How can a small helical protein hold on to a surface where oily side chains sit among charges of both signs? That is the problem posed by this site on a DUF1508 domain-containing protein from Pedobacter. Its mostly helical face offers tryptophan, leucine and alanine to cover, but also arginines, glutamate and glutamines that need either water or a polar partner. All structures and binding outcomes here are computed predictions, and none has been measured in an experiment.

Target sequence: MAKFQIIKDLDNKFHFNLKLKSGDIVLHSADKTAAKISCEKQVELVRANSQFAQRFSRQTDEQGSFFILKDADNQVLARSGYYEYWLDMERSIAAVRSHTHDAEVDDLTTAAKAAALDLVAE

Starting binder, an 87-residue miniprotein: PTQREKEDVEELFEIYFDEWADSYVANGGMSEDDALEAAKDTAKEMISEKYSMSDAFFESLYEKFKPIMRERERERERERERERENQ

The predicted pose of the binder on its target:
């Protein structure tokens, strides 16, 4: 089962990725947010907009190929990492489209805090 | 075309066909049959930018995947109906 992972970085900003069952990360939030609720809302926008084939924009630059997911107003919601092979990028777009509707949210900010507390207690 | 190229094209065709069939139904207001035909044409166009395959090969892929896509689209429509009912 694919999962959205919500992560808090060292700057206390929130972002997400989409991680497939394989462990591959195929999507990253376009921007970090100051509040977790804003990041959660971005995840919901990704679910809704990934249902539309035309909202995926395929890009190529000197580093390789990547894709961007946009909303109806062409605002960037999320992006991929770089792919050497076009087919791998297309497989990732297909995975995003097939998994985002049902992917659960894994809130790593809570899990990381709990794990940190366990280490101190022991 | 090599066997590897045919396998890559088959996978791309399924990917594009699925993406565009759903888009044409959900966003284009097309009947299922029209959407599948349009999605075949879109997938063929996108693949032909990178690969050289015969029309017969694309038609064989279309016939292979058409029943699968009909079932996927029916499931997506059931999901959309459930979501509308829950709003």
């Amino acid at each position: 089962m694919a999962k959205f992972q919500i992560i808090k970085d060292l700057d206390n900003k929130f972002h997400f990725n989409l991680k497939l069952k394989s462990g591959d990360i195929v999507l990253h939030s376009a921007d970090k947010t100051a509040a977790k609720i804003s990041c959660e809302k971005q995840v919901e926008l990704v679910r809704a907009n990934s249902q539309f084939a035309q909202r995926f924009s395929r890009q190529t630059d000197e580093q390789g190929s990547f894709f961007i997911l946009k909303d109806a107003d062409n605002q960037v919601l999320a992006r991929s990492g770089y792919y050497e092979y076009w087919l791998d990028m297309e497989r990732s777009i297909a995975a995003v489209r097939s998994h985002t509707h049902d992917a659960e949210v894994d809130d790593l900010t809570t899990a990381a805090k709990a794990a940190a507390l366990d280490l101190v207690a022991e | 075309p090599t066997q590897r190229e045919k396998e890559d094209v088959e996978e791309l065709f399924e990917i594009y066909f699925d993406e565009w069939a759903d888009s044409y139904v959900a966003n284009g207001g097309m009947s299922e049959d029209d959407a599948l035909e349009a999605a075949k044409d879109t997938a063929k166009e996108m693949i032909s930018e990178k690969y050289s395959m015969s029309d017969a090969f694309f038609e064989s892929l279309y016939e292979k995947f058409k029943p699968i896509m009909r079932e996927r689209e029916r499931e997506r429509e059931r999901e959309r109906e459930r979501e509308r009912e829950n709003q």

In the starting model, the binder's first helix runs across the site, from target Leu87 and Arg91 at one end to target Phe52, Ala53 and Gln54 at the other. Its second helix reaches target Trp86. Each candidate is made from the best design so far and compared with it.

## Candidate 1: W20H

Where does W20H, in the binder's first helix, land relative to the starting design?

Result: Below it in predicted binding. Binder Trp20 rests against target Ala53 and Gln54, whereas the histidine variant has no reliably modelled placement. The smaller, more polar ring probably covers this patch less well, and tryptophan stays.

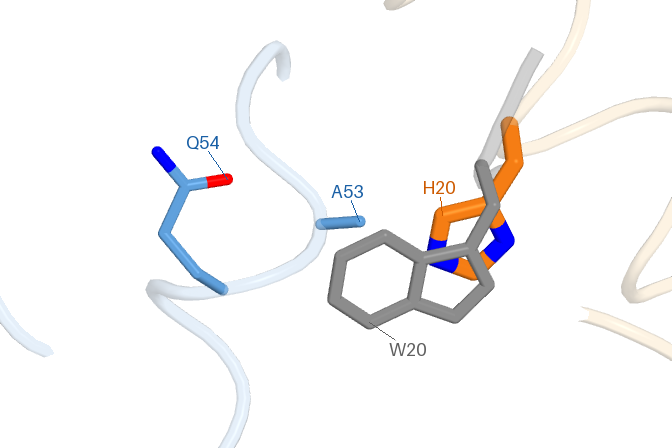
W20H beside target Ala53 and Gln54, with the old side chain in gray, the new one in orange and target residues in blue. These views use one predicted model apiece and draw its polar contacts as dashes; the discussion ignores those that don't recur across predictions.

## Candidate 2: S23D

Would S23D, a turn further along that helix, hurt the binder's grip?

Result: No, it is predicted to improve it. Binder Ser23 hydrogen-bonds to target Gln54, while Asp23 lies against target Ala53 and bonds to its backbone. Binder Asn27 also gains a hydrogen bond to the backbone of target Gln51. A carboxylate is a good partner for a backbone NH, which may seat this end of the helix more firmly. S23D is carried forward.

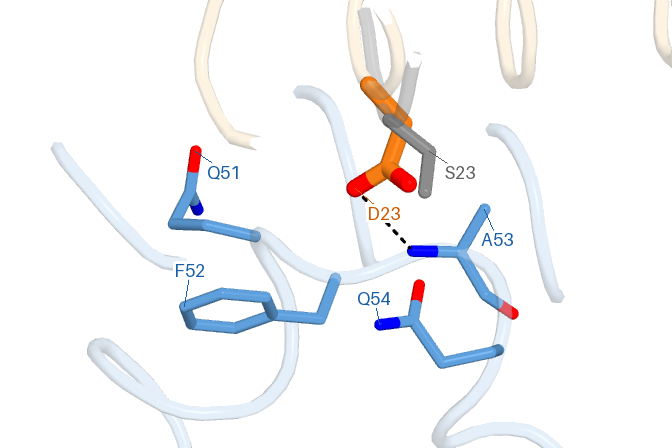
S23D with target Gln51, Phe52, Ala53 and Gln54.

## Candidate 3: W20Y

What does W20Y do to binding?

Result: It weakens predicted binding. Binder Tyr20 still meets target Ala53 but loses tryptophan's contact with target Gln54. A single ring seems too small to span the patch, so the mutation is dropped.

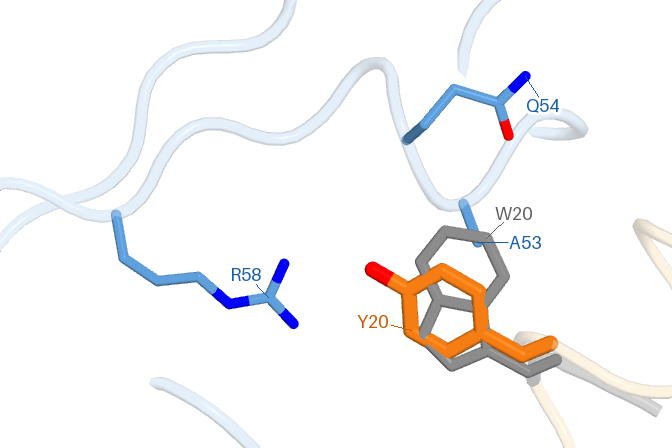
W20Y with target Ala53, Gln54 and Arg58.

## Candidate 4: L12R

True or false: L12R, in the first helix, changes binding very little.

Result: False; predicted binding deteriorates sharply. Binder Leu12 nestles against target Leu87 and Glu90, and with arginine the complex cannot be modelled with confidence. Although an opposite charge is nearby, burying a long, charged side chain here probably costs more than it returns. Leucine stays.

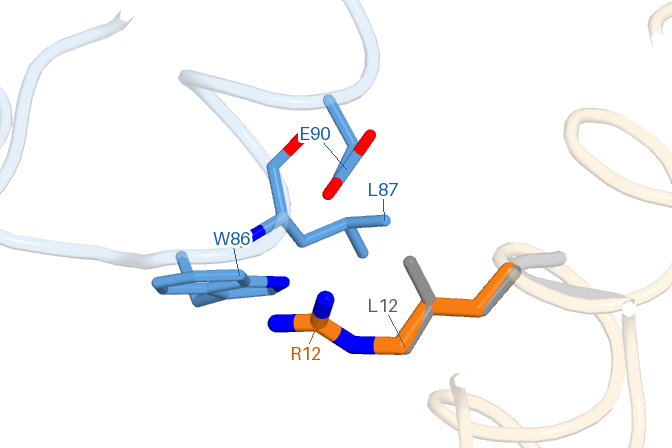
L12R laid onto the earlier design's pose, with target Trp86, Leu87 and Glu90.

## Candidate 5: E19K/D23E

Where does the first-helix pair E19K/D23E land relative to the best design so far?

Result: Far below it, by prediction. Binder Glu19 forms a salt bridge with target Arg58 and leans on target Arg97, while binder Asp23 holds the backbone of target Ala53. The variant has no dependable placement and is discarded. Lysine may be repelled by the arginines, and the longer glutamate may overshoot the backbone, but their effects cannot be separated.

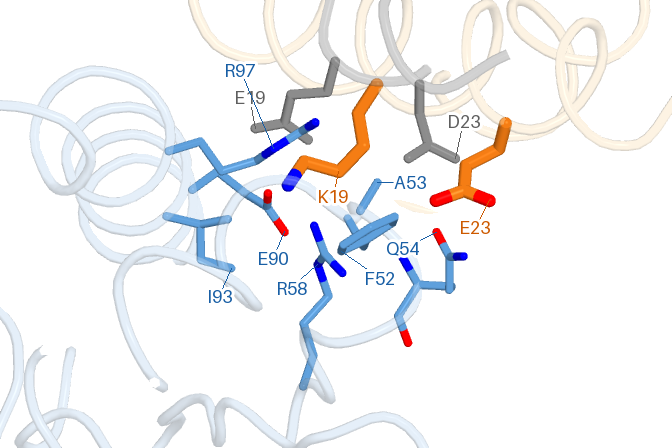
E19K/D23E with target residues including Ala53, Arg58, Glu90 and Arg97.

## Candidate 6: W20F

Would W20F loosen the binder's hold on the target?

Result: Yes, it is expected to weaken binding greatly. Binder Trp20's contacts with target Ala53 and Gln54 give way to an uncertain docking. Histidine, tyrosine and phenylalanine all fall short, which suggests that the breadth of the indole ring matters beyond aromatic character alone. Trp20 is kept.

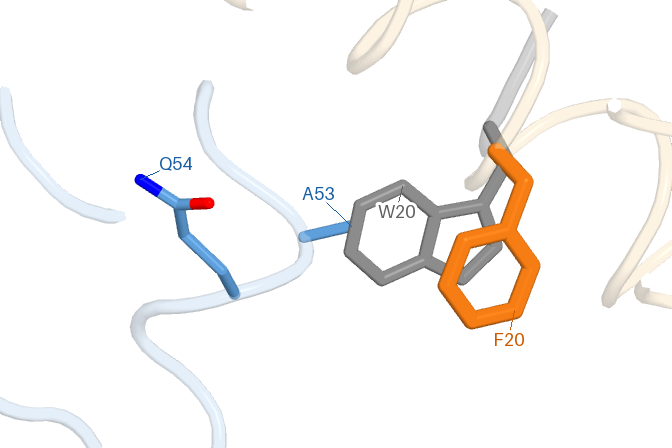
W20F with target Ala53 and Gln54.

## Candidate 7: N27E/E83T

What does N27E/E83T, in the first and third helices, do to binding?

Result: It weakens binding in the model. Binder Asn27 touches target Phe52 and bonds to the backbone of target Gln51; Glu27 trades these for a hydrogen bond to target Gln54. Binder Glu83 only grazes target His101, and Thr83 has no lasting contact. Binder Asp23 gains a salt bridge with target Arg97. Losing asparagine's amide, which can donate a hydrogen bond, is a plausible cause, though neither mutation is tested alone. Both are dropped.

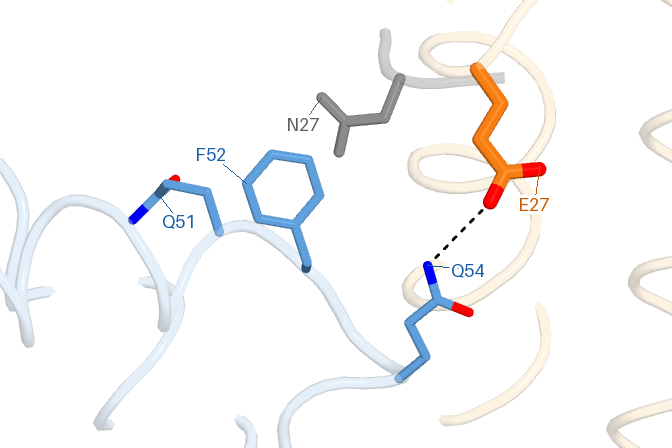
N27E with target Gln51, Phe52 and Gln54.

## Candidate 8: M46Q

True or false: M46Q, in the second helix, makes little difference to binding.

Result: False; computed binding falls steeply. Binder Met46 only brushes target Arg58, yet the glutamine variant cannot be placed reliably and is set aside. So light a contact does not explain the loss. Perhaps the nonpolar methionine helps support the binder's own helices.

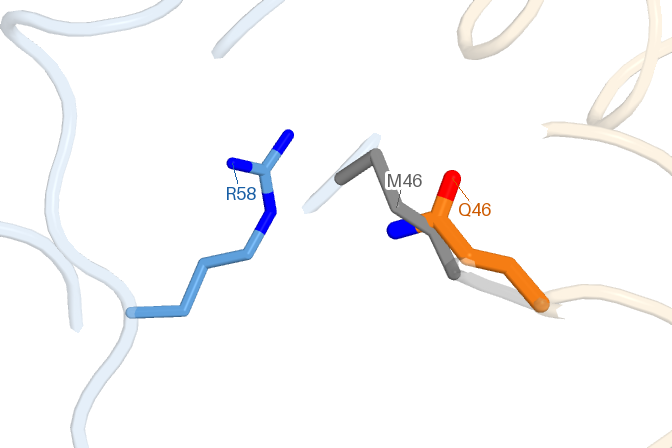
M46Q with target Arg58.

## Candidate 9: M46I

Where does M46I stand against the best design so far?

Result: Far below it in predicted binding. Binder Met46's faint contact with target Arg58 again gives way to an uncertain complex. Isoleucine is nonpolar, so that property alone appears insufficient. Taken with glutamine, it suggests a need for a side chain that is both hydrophobic and flexible. Met46 remains.

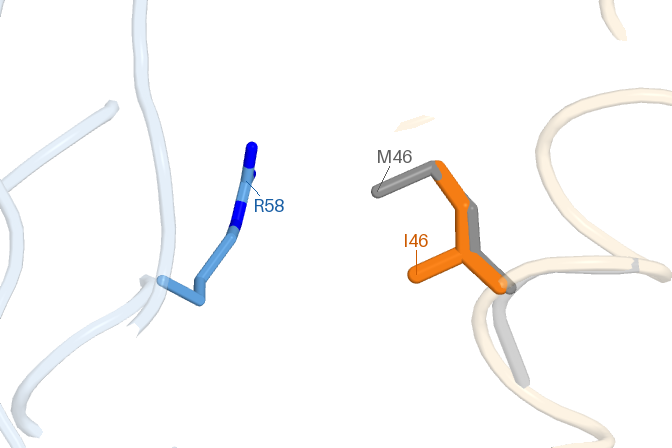
M46I laid onto the earlier design's pose, with target Arg58.

## Candidate 10: K50R

Would K50R, in the second helix, hurt the binder's grip?

Result: No, the modelled grip improves. Binder Lys50 and Arg50 both lie against target Trp86, but arginine's flat guanidinium group may suit the indole ring better. Elsewhere, binder Asp8 gains contact with target Leu87, and binder Asn27 loses its bond to the backbone of target Gln51. K50R joins S23D in the best design so far.

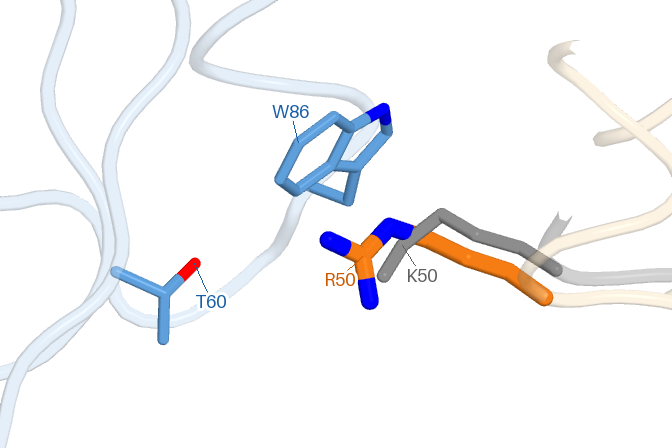
K50R with target Thr60 and Trp86.

## Candidate 11: R50H

What effect does R50H have on binding?

Result: It weakens predicted binding. Binder His50 touches target Trp86 just as Arg50 does, so the contacts alone give no reason. Histidine is shorter and mostly neutral, and may lack arginine's attraction of a cation to an aromatic face. Arg50 stays.

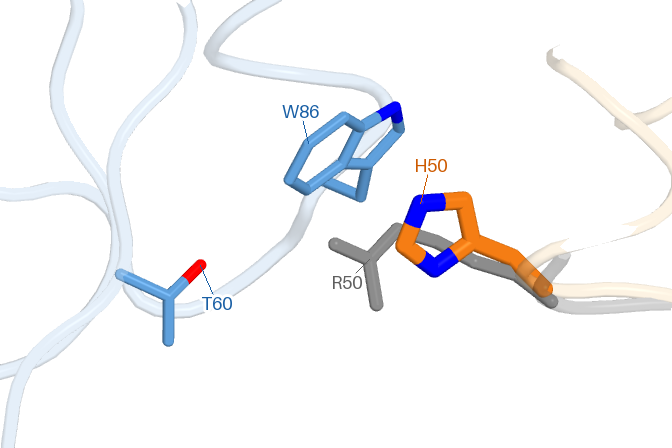
R50H with target Thr60 and Trp86.

## Candidate 12: D23S

True or false: D23S, a return to the starting residue, changes binding very little.

Result: False; predicted binding deteriorates. Binder Ser23 returns to its hydrogen bond with target Gln54, giving up aspartate's hold on target Ala53 and its backbone. This mirrors the earlier exchange and supports the idea that the backbone is the more useful partner. Asp23 is retained.

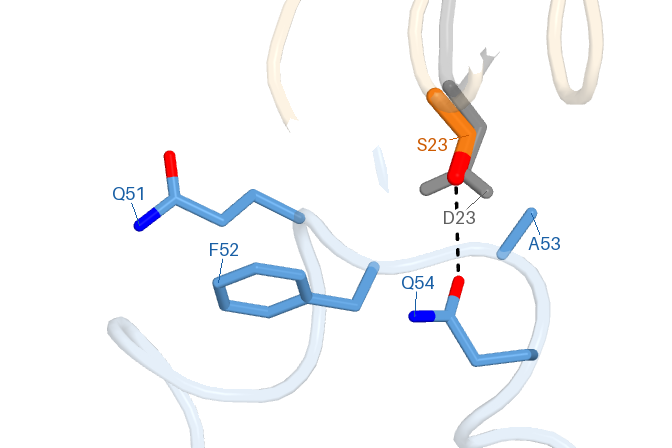
D23S with target Gln51, Phe52, Ala53 and Gln54.

## Candidate 13: E19M/A38E

Where does E19M/A38E, in the first and second helices, land relative to the best design so far?

Result: Above it, by prediction. Binder Glu19 pairs with target Arg58 and touches target Arg97, but sits near the like charge of target Glu90. Met19 gives up the salt bridge, escapes that repulsion and settles against target Ala53 and Arg97, bonding to the latter through its own backbone. Binder Asp22 gains a salt bridge with target Arg97, and binder Asn27 recovers its bond to the backbone of target Gln51.

Binder position 38 has no persistent target contact as either alanine or glutamate. Methionine is therefore the likelier contributor, but no candidate isolates it. Both mutations are carried forward.

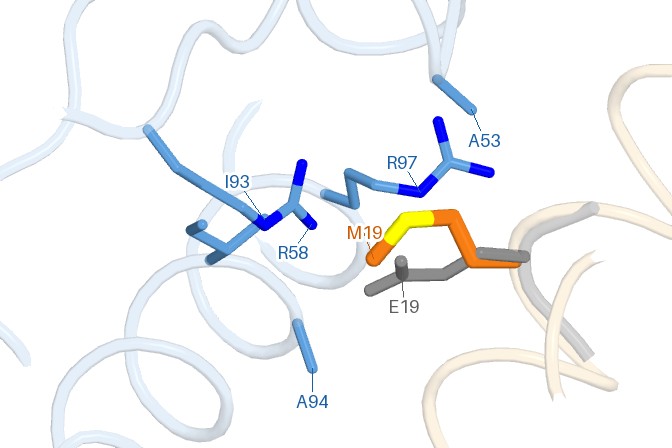
E19M with target Ala53, Arg58, Ile93, Ala94 and Arg97.

## Candidate 14: Y16L

Would Y16L, in the middle of the first helix, weaken the binder's hold?

Result: No, binding is expected to hold steady. Binder Tyr16 hydrogen-bonds to target Trp86 and Glu90, whereas Leu16 simply rests against them. Binder Ile47 and Tyr51 now reach target Trp86, and binder Met19 meets target Ile93 while losing its backbone bond to target Arg97. Added nonpolar contact may offset the lost hydrogen bonds. With no clear gain, Tyr16 stays.

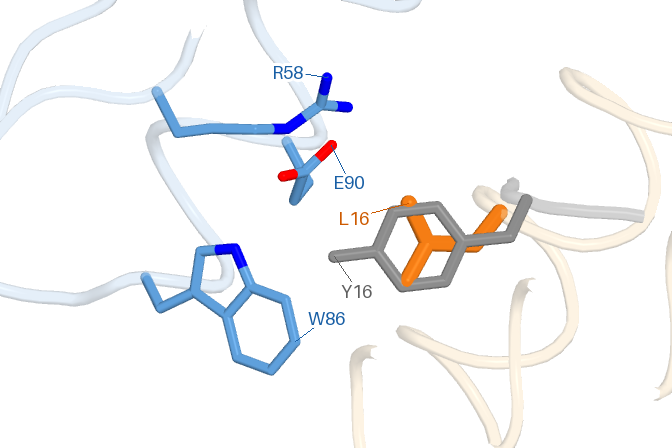
Y16L with target Arg58, Trp86 and Glu90.

## Candidate 15: G28K/S52N

What does G28K/S52N do to binding?

Result: Nothing notable; predicted binding holds steady. Binder Gly28, at the end of the first helix, has no regular target contact, and Lys28 only skims target Gln54. Binder position 52, in a loop, makes no lasting contact as serine or asparagine. Both positions seem peripheral, and neither mutation is kept.

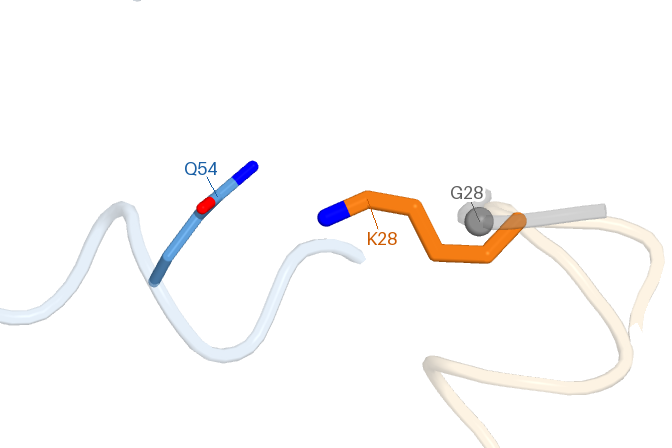
G28K with target Gln54.

## Candidate 16: A56S

True or false: A56S, in the third helix, leaves binding much as it is.

Result: True, according to the prediction. Neither alanine nor serine at binder position 56 engages the target consistently, so the added hydroxyl probably has little bearing on the interface. Ala56 remains.

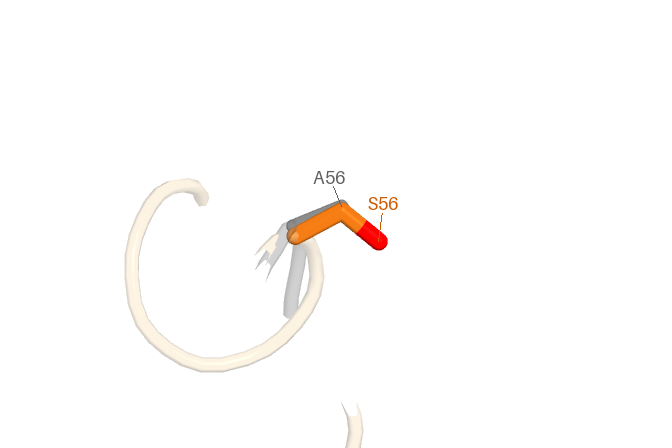
A56S, with no target residue close enough to be drawn.

## Candidate 17: M19Y

Where does M19Y land relative to the best design so far?

Result: Far below it in computed binding. Binder Tyr19 keeps methionine's contacts with target Ala53 and Arg97, adds target Phe56 and Ile93, and bonds to the Ala53 backbone, while its own backbone bond to Arg97 disappears. These contacts do not account for so large a drop. The rigid ring may strain the fit, a reminder that touching more of the target need not help. Met19 stays.

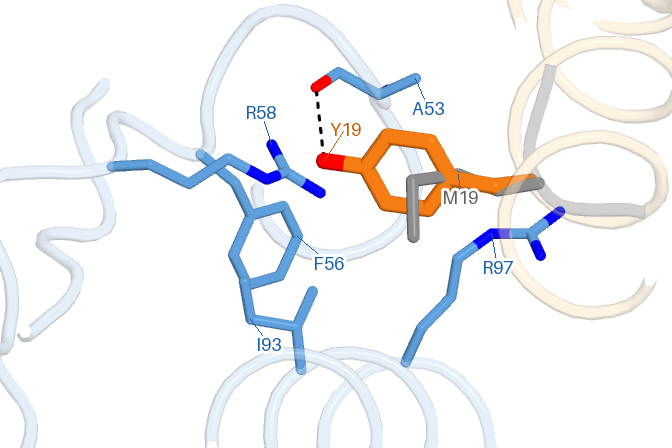
M19Y with target Ala53, Phe56, Arg58, Ile93 and Arg97.

## Candidate 18: E11D

Would E11D, early in the first helix, hurt the binder's grip?

Result: No, modelled binding stays on par. Like Glu11, binder Asp11 touches target Leu87 and forms a salt bridge with target Arg91. The pairing apparently tolerates a shorter acid, and Glu11 is left in place.

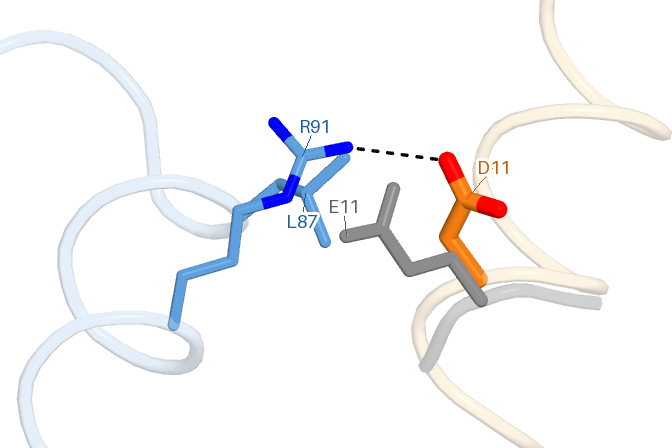
E11D with target Leu87 and Arg91.

## What does this target want from a binder?

The best design overall is candidate 13, which carries E19M/S23D/A38E/K50R and is predicted to bind far better than the start, with a confidently modelled interface.

Final sequence: PTQREKEDVEELFEIYFDMWADDYVANGGMSEDDALEEAKDTAKEMISERYSMSDAFFESLYEKFKPIMRERERERERERERERENQ

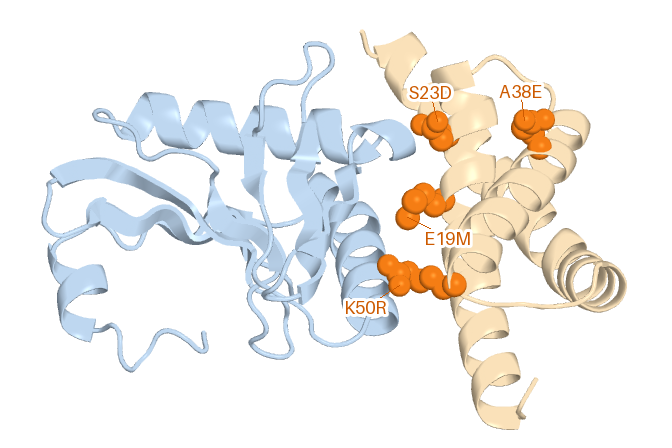
The final complex, with the target in pale blue, the binder in pale orange and side chains that differ from the start as orange spheres.

The predictions favor a binder whose first helix covers the site with nonpolar side chains and places its acids toward the ends. Binder Leu12 and Ile15 lie along target Leu87, Glu90 and Arg91, and the broad ring of binder Trp20 spans target Ala53 and Gln54. At binder position 19, amid target charges of both signs, flexible and neutral methionine is favored, with the caveat that it arrives together with A38E. Binder position 16 accepts tyrosine or leucine against target Trp86 and Glu90.

Around this center, the favored polar contacts are binder Asp23 and Asn27 on the backbone of target Ala53 and Gln51, binder Asp22 on target Arg97, and either acid at binder position 11 on target Arg91. From the second helix, the models prefer binder Met46 beside target Arg58 and binder Arg50 against target Trp86.

On the binder, the predictions argue against smaller rings at position 20, arginine at 12, tyrosine at 19, serine at 23, histidine at 50, and glutamine or isoleucine at 46, as well as the pairs E19K/D23E and N27E/E83T. The mutations tried at outlying positions 28, 52 and 56 change little, but Met46 shows that a light contact does not make a residue safe to replace.